Biochemist: Our target is a histidine kinase-like ATPase domain-containing protein from Streptomyces. The binder is a helical miniprotein of 85 residues, and the surface it covers combines a target helix, a neighbouring strand and the loops beside them. These are the two chains.
Target: MTNLLEAASPDARSMAQSGPGQLLIELDLSAKSIHHAKTIAMENVRLWGLDELAPDIGLSVAELLTNVMRHAAPAVEDGGLKAGHCLVQRVAGGVVVVVHDDDPGLPQERDADPDSVDGRGLILVRALAANVIVVPSPTGKDIVAVFMSPGPAAP
Starting binder: SKLQKKILNLMRNIGSAIRSDDPLDIEEIEKSFEELEELLEKFVEEVEENDDADEEDEELIALLKAMKESVVAEFEEKKKEYQQQ

This is the structural model for those sequences.
Amino acid sequence: MTNLLEAASPDARSMAQSGPGQLLIELDLSAKSIHHAKTIAMENVRLWGLDELAPDIGLSVAELLTNVMRHAAPAVEDGGLKAGHCLVQRVAGGVVVVVHDDDPGLPQERDADPDSVDGRGLILVRALAANVIVVPSPTGKDIVAVFMSPGPAAP
Amino acid sequence: SKLQKKILNLMRNIGSAIRSDDPLDIEEIEKSFEELEELLEKFVEEVEENDDADEEDEELIALLKAMKESVVAEFEEKKKEYQQQ
Repeated sequence: MTNLLEAASPDARSMAQSGPGQLLIELDLSAKSIHHAKTIAMENVRLWGLDELAPDIGLSVAELLTNVMRHAAPAVEDGGLKAGHCLVQRVAGGVVVVVHDDDPGLPQERDADPDSVDGRGLILVRALAANVIVVPSPTGKDIVAVFMSPGPAAP
Repeated sequence: SKLQKKILNLMRNIGSAIRSDDPLDIEEIEKSFEELEELLEKFVEEVEENDDADEEDEELIALLKAMKESVVAEFEEKKKEYQQQ
């Protein structure tokens, strides 16, 4: 299995900007900026002719970025907004969304925790996406959500 | 914002033209990109002239530009393929 993170995001450093079939979203995370990111992701997916995937991708982008923003709450003391990184990548058969999260913890481990609300966003994404892969790393994790195009049946 | 919606609609129309099975109308698409540039410049001017504008309005500009770069890249790749046939 090819590393989806490398396939979806291996060129993030060599691609300082969006490319063909790629939308790189870099922003300072806030409720408003996340709303903008959702809108832009949905519109770009529609631009690719994948209108049927746009709502689920938009909701998933918003939930994943919101989850990342909420994990930054302990770092509020430095007064800055956390930077967000989200790649939306067209692939054969669909779209892949990659969001980086500095928190290495798995959201499902929080179901026994009063703060399990943070884990609910990933549960929603798993319900919307065809597959969700969590890729651990020394600096946190990447959440990879795969959305499958139903093909040319859409008018 | 009406200008934001107009920008997004224009990009969608360009994307549709790029994906079309019809022969690629390079001149029409380039004209559309010129209009897109004009609309983006107007949007930037609106944000810069609005004393109430905030950093999130400027971030929306950056996001729209990121989307435009994706559309431009799609067109340039398609144009290159079309002209080499």
What does that surface offer?

Structural biologist: It is a mixed surface. The target strand from Q22 to D28 brings L23, L24 and I25, then ends in acidic E26 and D28. The helix from K32 to W48 shows greasy I40 and L47 among charged K32, E43 and R46, with H36 nearby. Loop residues G19, P20 and G21 lie at one edge, and R90 adds a positive charge. Everything we discuss, structures and outcomes alike, is computed; none of it has been measured at the bench.

Biochemist: The first round combines R19V in binder helix 1 with L63I in helix 3. How does the pair fare?

Structural biologist: It is a predicted loss, so the starting binder stays the working design. Neither version is placed reliably on the target, so no contacts can explain the result. R19V trades a long, charged side chain for a short greasy one, while L63I only reshapes a greasy one, and the round can't separate their effects.

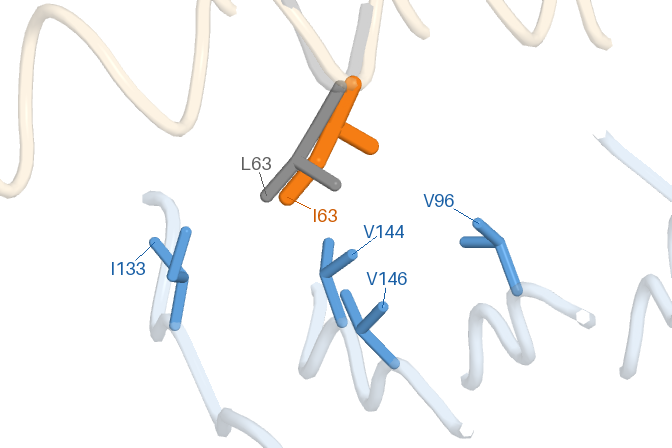
Close-up of L63I, with the old side chain gray, the new one orange and target residues V96, I133, V144 and V146 blue; the old binder is laid onto the new pose. Each close-up shows one of several predicted models, with close polar atoms joined by dashes; the discussion ignores those that don't recur across predictions.

Biochemist: Next is A66F, also in helix 3, which puts a large aromatic ring where there was a small methyl group.

Structural biologist: A66F is predicted to diminish binding, and the starting binder is kept. Again neither version has a dependable placement, so the contacts give no reason. All we can say is that the added bulk brings no predicted benefit.

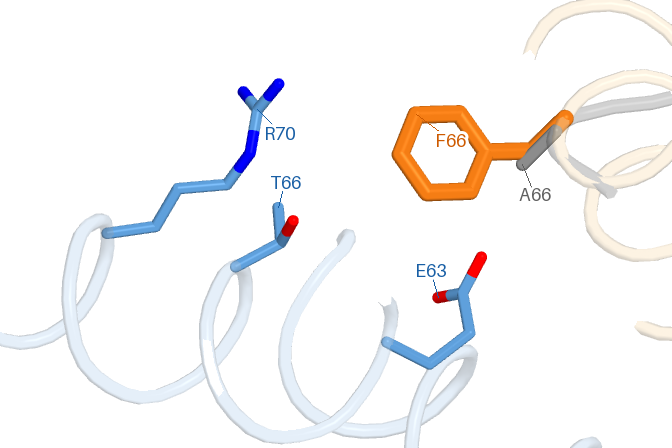
Close-up of A66F, with target residues E63, T66 and R70 drawn and the old binder laid onto the new pose.

Biochemist: The following round is E59Q, near the start of helix 3. The side chain keeps its size but loses its negative charge.

Structural biologist: That is a large predicted gain, and E59Q becomes the working design. The binder now has a confident placement, with Q59 against target L27 and D28 and hydrogen-bonded to the backbone of D28. The old E59 had no reliable contacts to compare. A likely reason is that a neutral side chain avoids the repulsion a glutamate would meet beside acidic D28.

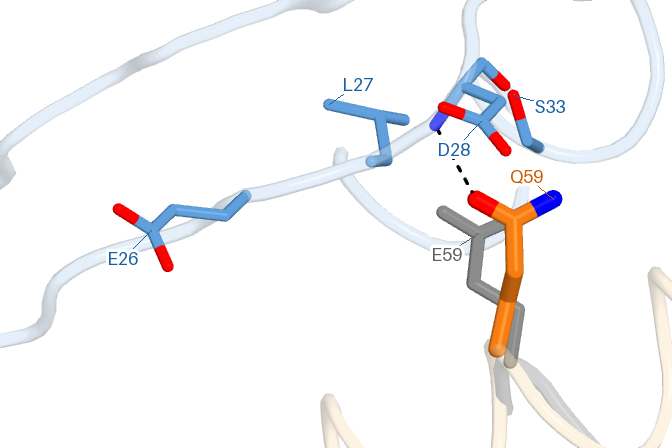
Close-up of E59Q, with target residues E26, L27, D28 and S33 drawn.

Biochemist: Now that there is an interface to read, R19K and E77M are tried together. Both alter charged side chains, one in helix 1 and one in helix 3.

Structural biologist: The pair is a predicted loss, and the working design is unchanged. R19 hydrogen-bonds to the backbone of target L47 and lies against W48 and G49. K19 bonds to the backbone of R46 instead and loses W48. E77 touches P20 and forms a salt bridge with R90; M77 keeps only P20. Contacts from binder L8, L63 and M67 to the target helix also thin out. The lost attraction to R90 may contribute, but the two replacements can't be judged separately.

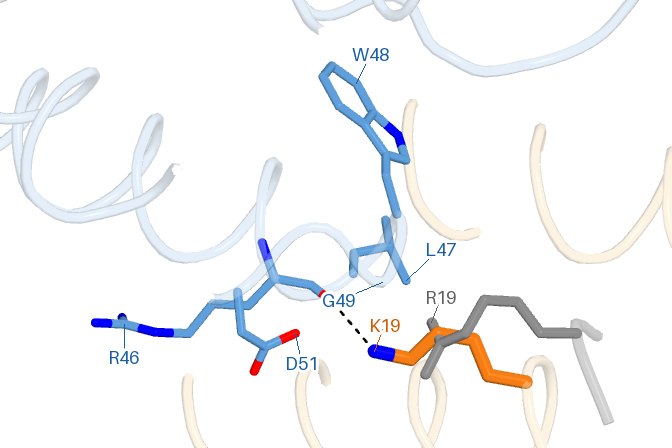
Close-up of R19K, with target residues R46, L47, W48, G49 and D51 drawn.

Biochemist: R19 comes up again, this time alone, as R19W. Could a tryptophan suit a spot beside target W48?

Structural biologist: R19W is predicted to be badly damaging, so R19 stays. The new ring still touches W48, but the hydrogen bond to the L47 backbone and the contact with G49 are gone. Aromatic contact probably can't replace what the polar, charged arginine provides here.

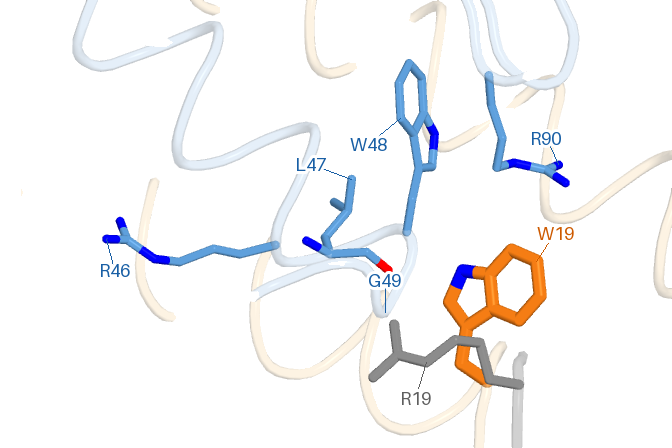
Close-up of R19W, with target residues R46, L47, W48, G49 and R90 drawn.

Biochemist: What about E74V, late in helix 3? E74 looks busy: it hydrogen-bonds to the G21 backbone and to W48, and pairs with R90.

Structural biologist: Even so, E74V is predicted to be tolerated, with binding about level. It isn't carried forward. V74 gives up all those polar contacts and rests against target L47. R19 also shifts, losing its bond to the L47 backbone and gaining a salt bridge with D51. The new greasy contact may offset part of the loss. At the least, E74's polar contacts don't look indispensable.

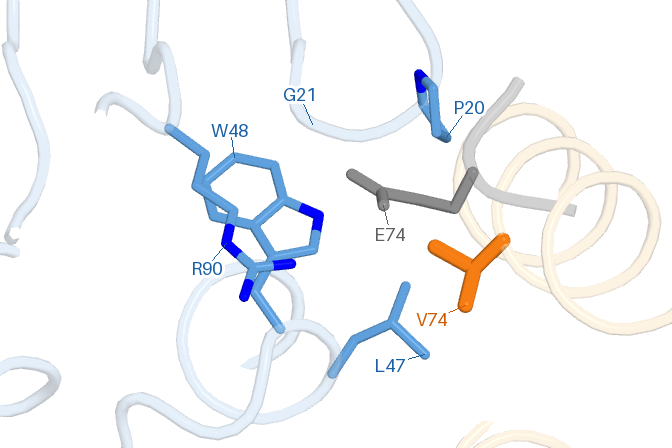
Close-up of E74V, with target residues P20, G21, L47, W48 and R90 drawn.

Biochemist: The next round pairs L60Q with A73N, two polar side chains replacing nonpolar ones in helix 3.

Structural biologist: This is a large predicted loss, and the working design stands. L60 sits against target H36, and A73 against G19 and P20. With both replaced, the confident placement disappears. Added polarity at nonpolar contacts is a plausible cause, though the round doesn't show which position matters more.

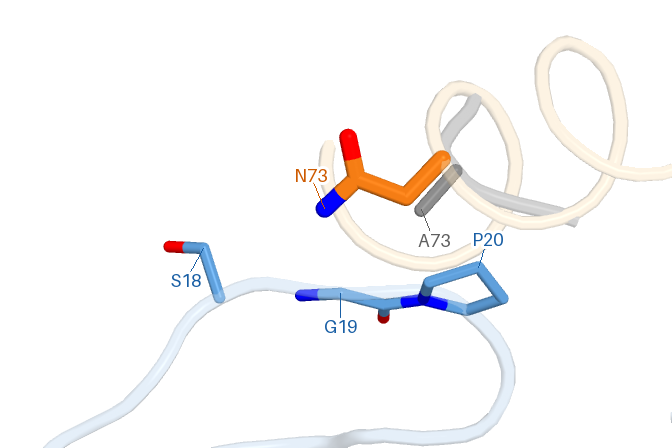
Close-up of A73N, with target residues S18, G19 and P20 drawn and the variant laid onto the earlier design's pose.

Biochemist: E77Q tests position 77 by itself, removing the charge and little else.

Structural biologist: Predicted binding holds steady, and E77 is retained. Q77 still touches P20 but no longer pairs with R90, while neighbouring E74 picks up a contact with P20. The salt bridge from position 77 therefore seems to add little by itself, perhaps because E74 also pairs with R90.

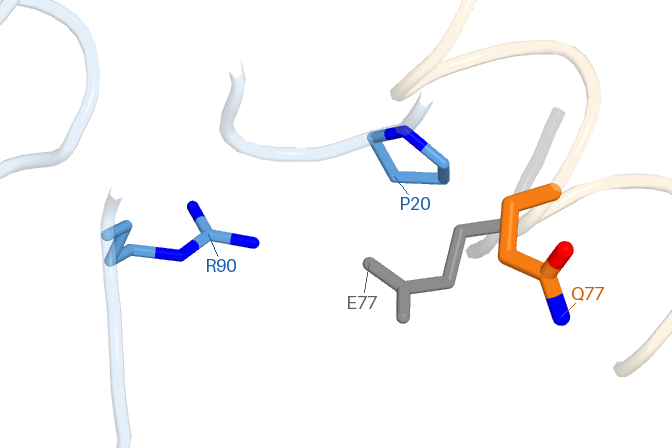
Close-up of E77Q, with target residues P20 and R90 drawn.

Biochemist: Then come S70M and E74A together, both removing polar groups from helix 3.

Structural biologist: Together they are predicted to be severely damaging, and neither is kept. S70 hydrogen-bonds to the backbone of target Q22, and E74 has the polar contacts we described. The double variant has no dependable placement. Methionine can't replace the serine's side-chain hydrogen bond, which may matter, but the loss belongs to the pair. E74V's milder result only hints that position 74 isn't the whole story.

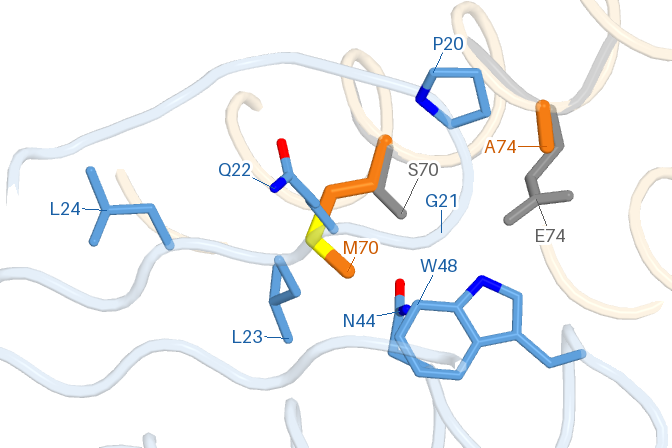
Close-up of S70M and E74A, with target residues P20, G21, Q22, L23, L24, N44 and W48 drawn and the variant laid onto the earlier design's pose.

Biochemist: Another pair follows: Q59A, which shortens the glutamine we gained, and E74R, which reverses a charge.

Structural biologist: Predicted binding drops sharply, so Q59 and E74 both remain. Alanine can't make Q59's side-chain hydrogen bond near D28, and an arginine at 74 would put positive charge near target R90. Either could hurt. The reliable placement is lost, and the round doesn't apportion the blame.

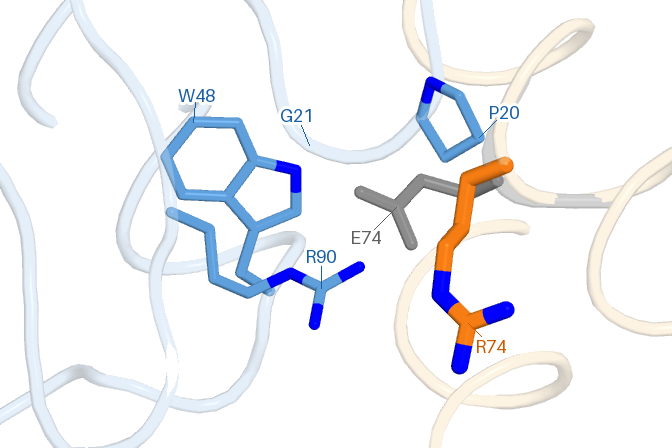
Close-up of E74R, with target residues P20, G21, W48 and R90 drawn and the variant laid onto the earlier design's pose.

Biochemist: L63K is a single replacement in the middle of helix 3. What does L63 do before the change?

Structural biologist: The lysine brings a large predicted loss, and L63 stays. The leucine lies against target I25, H36 and I40, and with K63 the confident placement vanishes. A charged side chain probably fits poorly where the neighbours include two isoleucines.

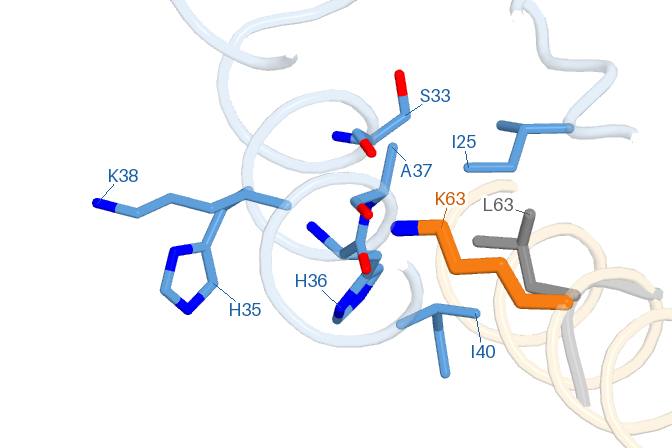
Close-up of L63K, with target residues I25, S33, H35, H36, A37, K38 and I40 drawn and the variant laid onto the earlier design's pose.

Biochemist: One turn further along is M67K. Here the target has an acidic residue, E43, close by.

Structural biologist: Still, M67K is predicted to be highly damaging, and M67 is kept. The methionine touches I40, E43 and N44, and none of that survives in a reliable form. Nearness to E43 evidently doesn't rescue the lysine; losing nonpolar contact with I40 may cost more.

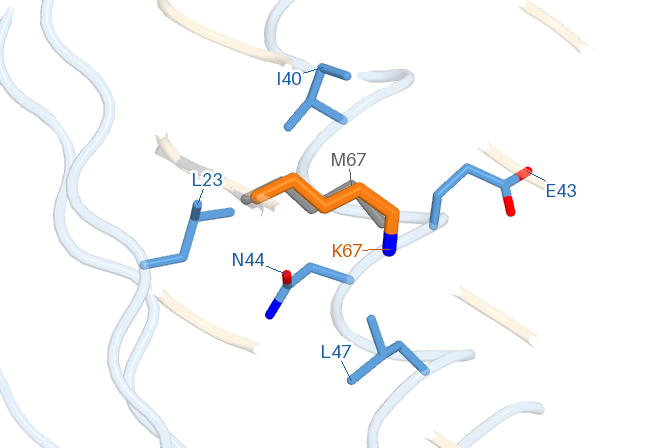
Close-up of M67K, with target residues L23, I40, E43, N44 and L47 drawn and the variant laid onto the earlier design's pose.

Biochemist: Now D54E, in the loop before helix 3, joined by A62E within the helix.

Structural biologist: The pair is predicted to be advantageous, and both replacements enter the working design. D54 makes only marginal contact with target K32, whereas E54 forms a salt bridge with it. Position 62 has no lasting target contact before or after. L60 also gains contact with I40. The added attraction to K32 may help, but A62E's share is unknown.

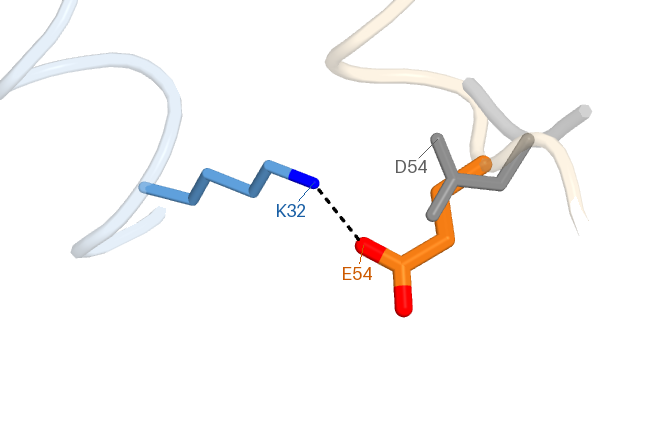
Close-up of D54E, with target residue K32 drawn.

Biochemist: G15I and E56R come next. One adds bulk to helix 1, and the other reverses a charge at the start of helix 3.

Structural biologist: They cause a large predicted loss, and the working design is unchanged. G15 only grazes target L47. E56 does more, hydrogen-bonding to S30 and lying against K32 and S33. The variant has no trustworthy placement. An arginine near K32 would invite repulsion, a plausible part of the problem, though G15I may share in it.

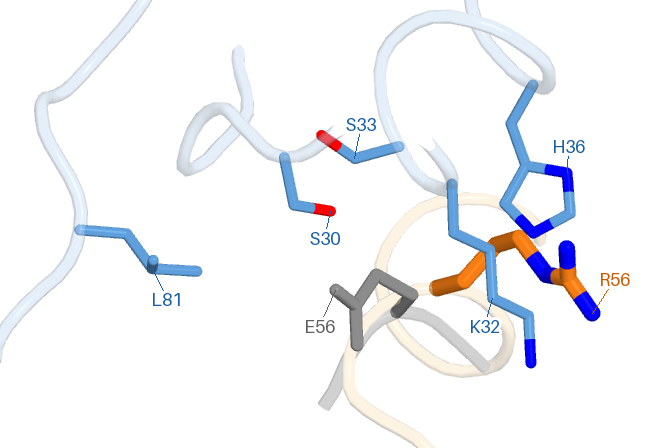
Close-up of E56R, with target residues S30, K32, S33, H36 and L81 drawn and the variant laid onto the earlier design's pose.

Biochemist: The neighbouring position is next, with E55F joined by E69N further along the helix.

Structural biologist: This pair is predicted to boost binding, and both replacements are carried forward. E55 sits near target D28, negative beside negative. F55 removes that clash of charge and rests against D28 and L81. E69 has only slight contact with Q17 and S18, and N69 has none that lasts. Relief from repulsion plus a greasy contact with L81 is a reasonable explanation, but E69N's part isn't isolated.

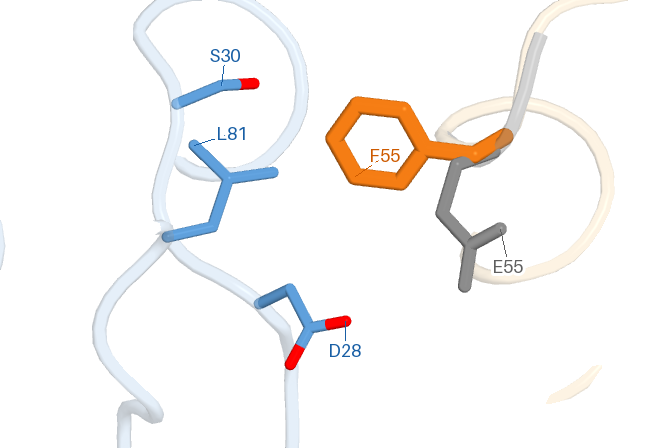
Close-up of E55F, with target residues D28, S30 and L81 drawn.

Biochemist: Then I61V and A73I, one trimming a greasy side chain and the other enlarging one.

Structural biologist: Together they are a predicted loss, and neither is adopted. I73 keeps A73's contacts with G19 and P20 and adds S18, yet E74 loses its hydrogen bond to W48 and its contact with P20. Position 61 has no lasting target contact. More contact at 73 plainly isn't enough, and the bulkier side chain may disturb its surroundings.

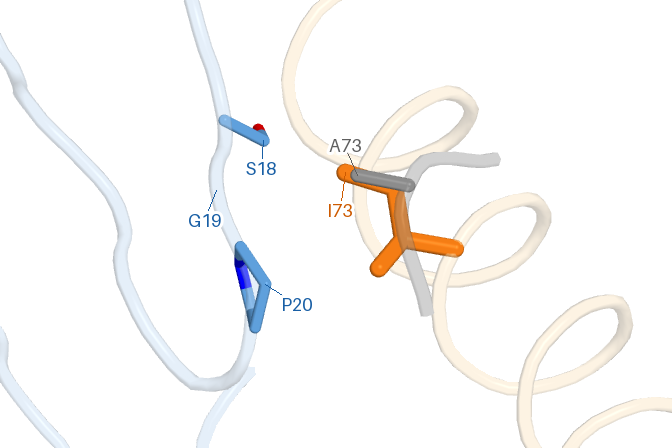
Close-up of A73I, with target residues S18, G19 and P20 drawn.

Biochemist: E54D returns that loop position to aspartate, now alongside A66T.

Structural biologist: The combination is predicted to diminish binding, so E54 and A66 stay. D54 still forms the salt bridge with K32, and T66 keeps A66's light touch on L23 and L24 while adding S18. These contacts don't explain the loss, and it can't be pinned on either replacement.

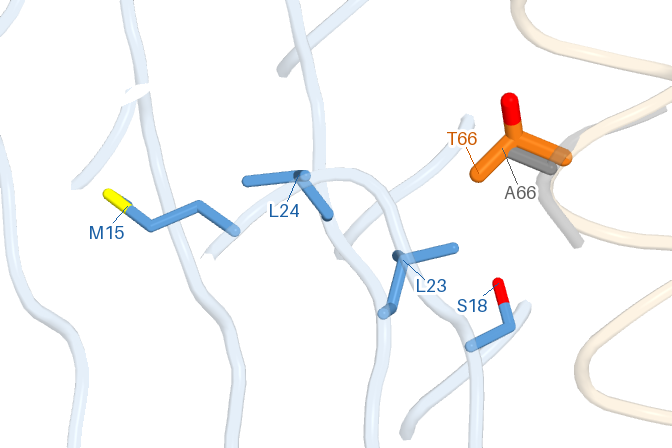
Close-up of A66T, with target residues M15, S18, L23 and L24 drawn.

Biochemist: And M11H, in helix 1?

Structural biologist: M11H is a predicted loss, and M11 is retained. Both side chains make only faint contact with target L47, so the contacts say little. Swapping a greasy side chain for a more polar one beside a leucine may be unhelpful.

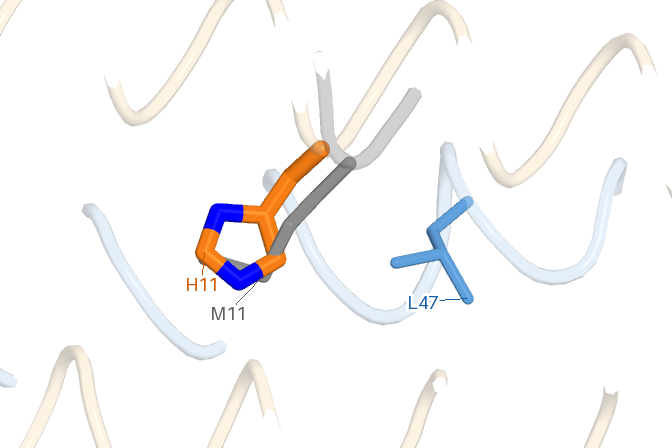
Close-up of M11H, with target residue L47 drawn.

Biochemist: So which design finishes as the best?

Structural biologist: The one carrying E59Q, D54E, A62E, E55F and E69N. It is predicted to be far better than the starting binder, with a confident computed interface.
Final binder: SKLQKKILNLMRNIGSAIRSDDPLDIEEIEKSFEELEELLEKFVEEVEENDDAEFEDEQLIELLKAMKNSVVAEFEEKKKEYQQQ

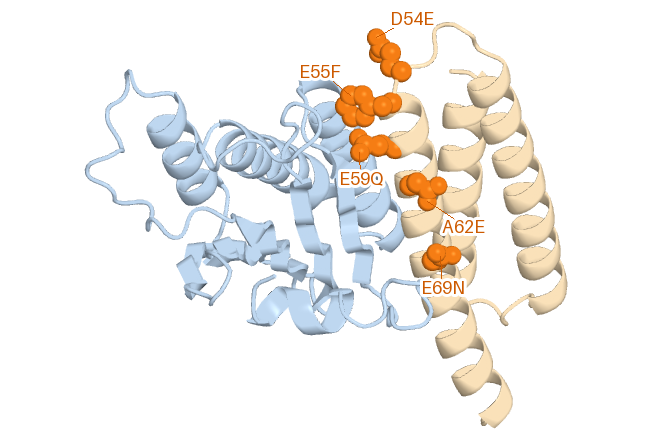
The whole final complex, with the target pale blue, the binder pale orange and the side chains that differ from the start shown as orange spheres.

Biochemist: What, then, does this target want from a binder?

Structural biologist: The predictions favor a helix 3 with a nonpolar middle and polar side chains chosen to match their neighbours. L60, L63, L64 and M67 meet the target helix around I40, and V71 meets L47. Lysine at 63 or 67 is the clearest thing to avoid; polarity at 60 is suspect, though tested only alongside A73N.

Near D28, the predictions favor neutral Q59 over glutamate, and F55 looks useful, with E69N's share unresolved. Near K32, acidic E54 and E56 suit the positive charge, but keeping the salt bridge at 54 doesn't guarantee a good result, and E56R was tested only with G15I.

At the far end, small A73 fits beside G19 and P20, and S70 bonds to the Q22 backbone; changes at both are discouraged, with the doubt that comes from paired tests. E74 and E77 suit R90, yet E74V and E77Q are each tolerated, so neither acid seems essential alone. On helix 1, R19 is worth keeping for the L47 backbone and W48: tryptophan fails there by itself, and lysine and valine fare poorly in pairs. The broad lesson is to match charge and polarity to each patch, and not to assume that more bulk or more contacts will mean stronger predicted binding.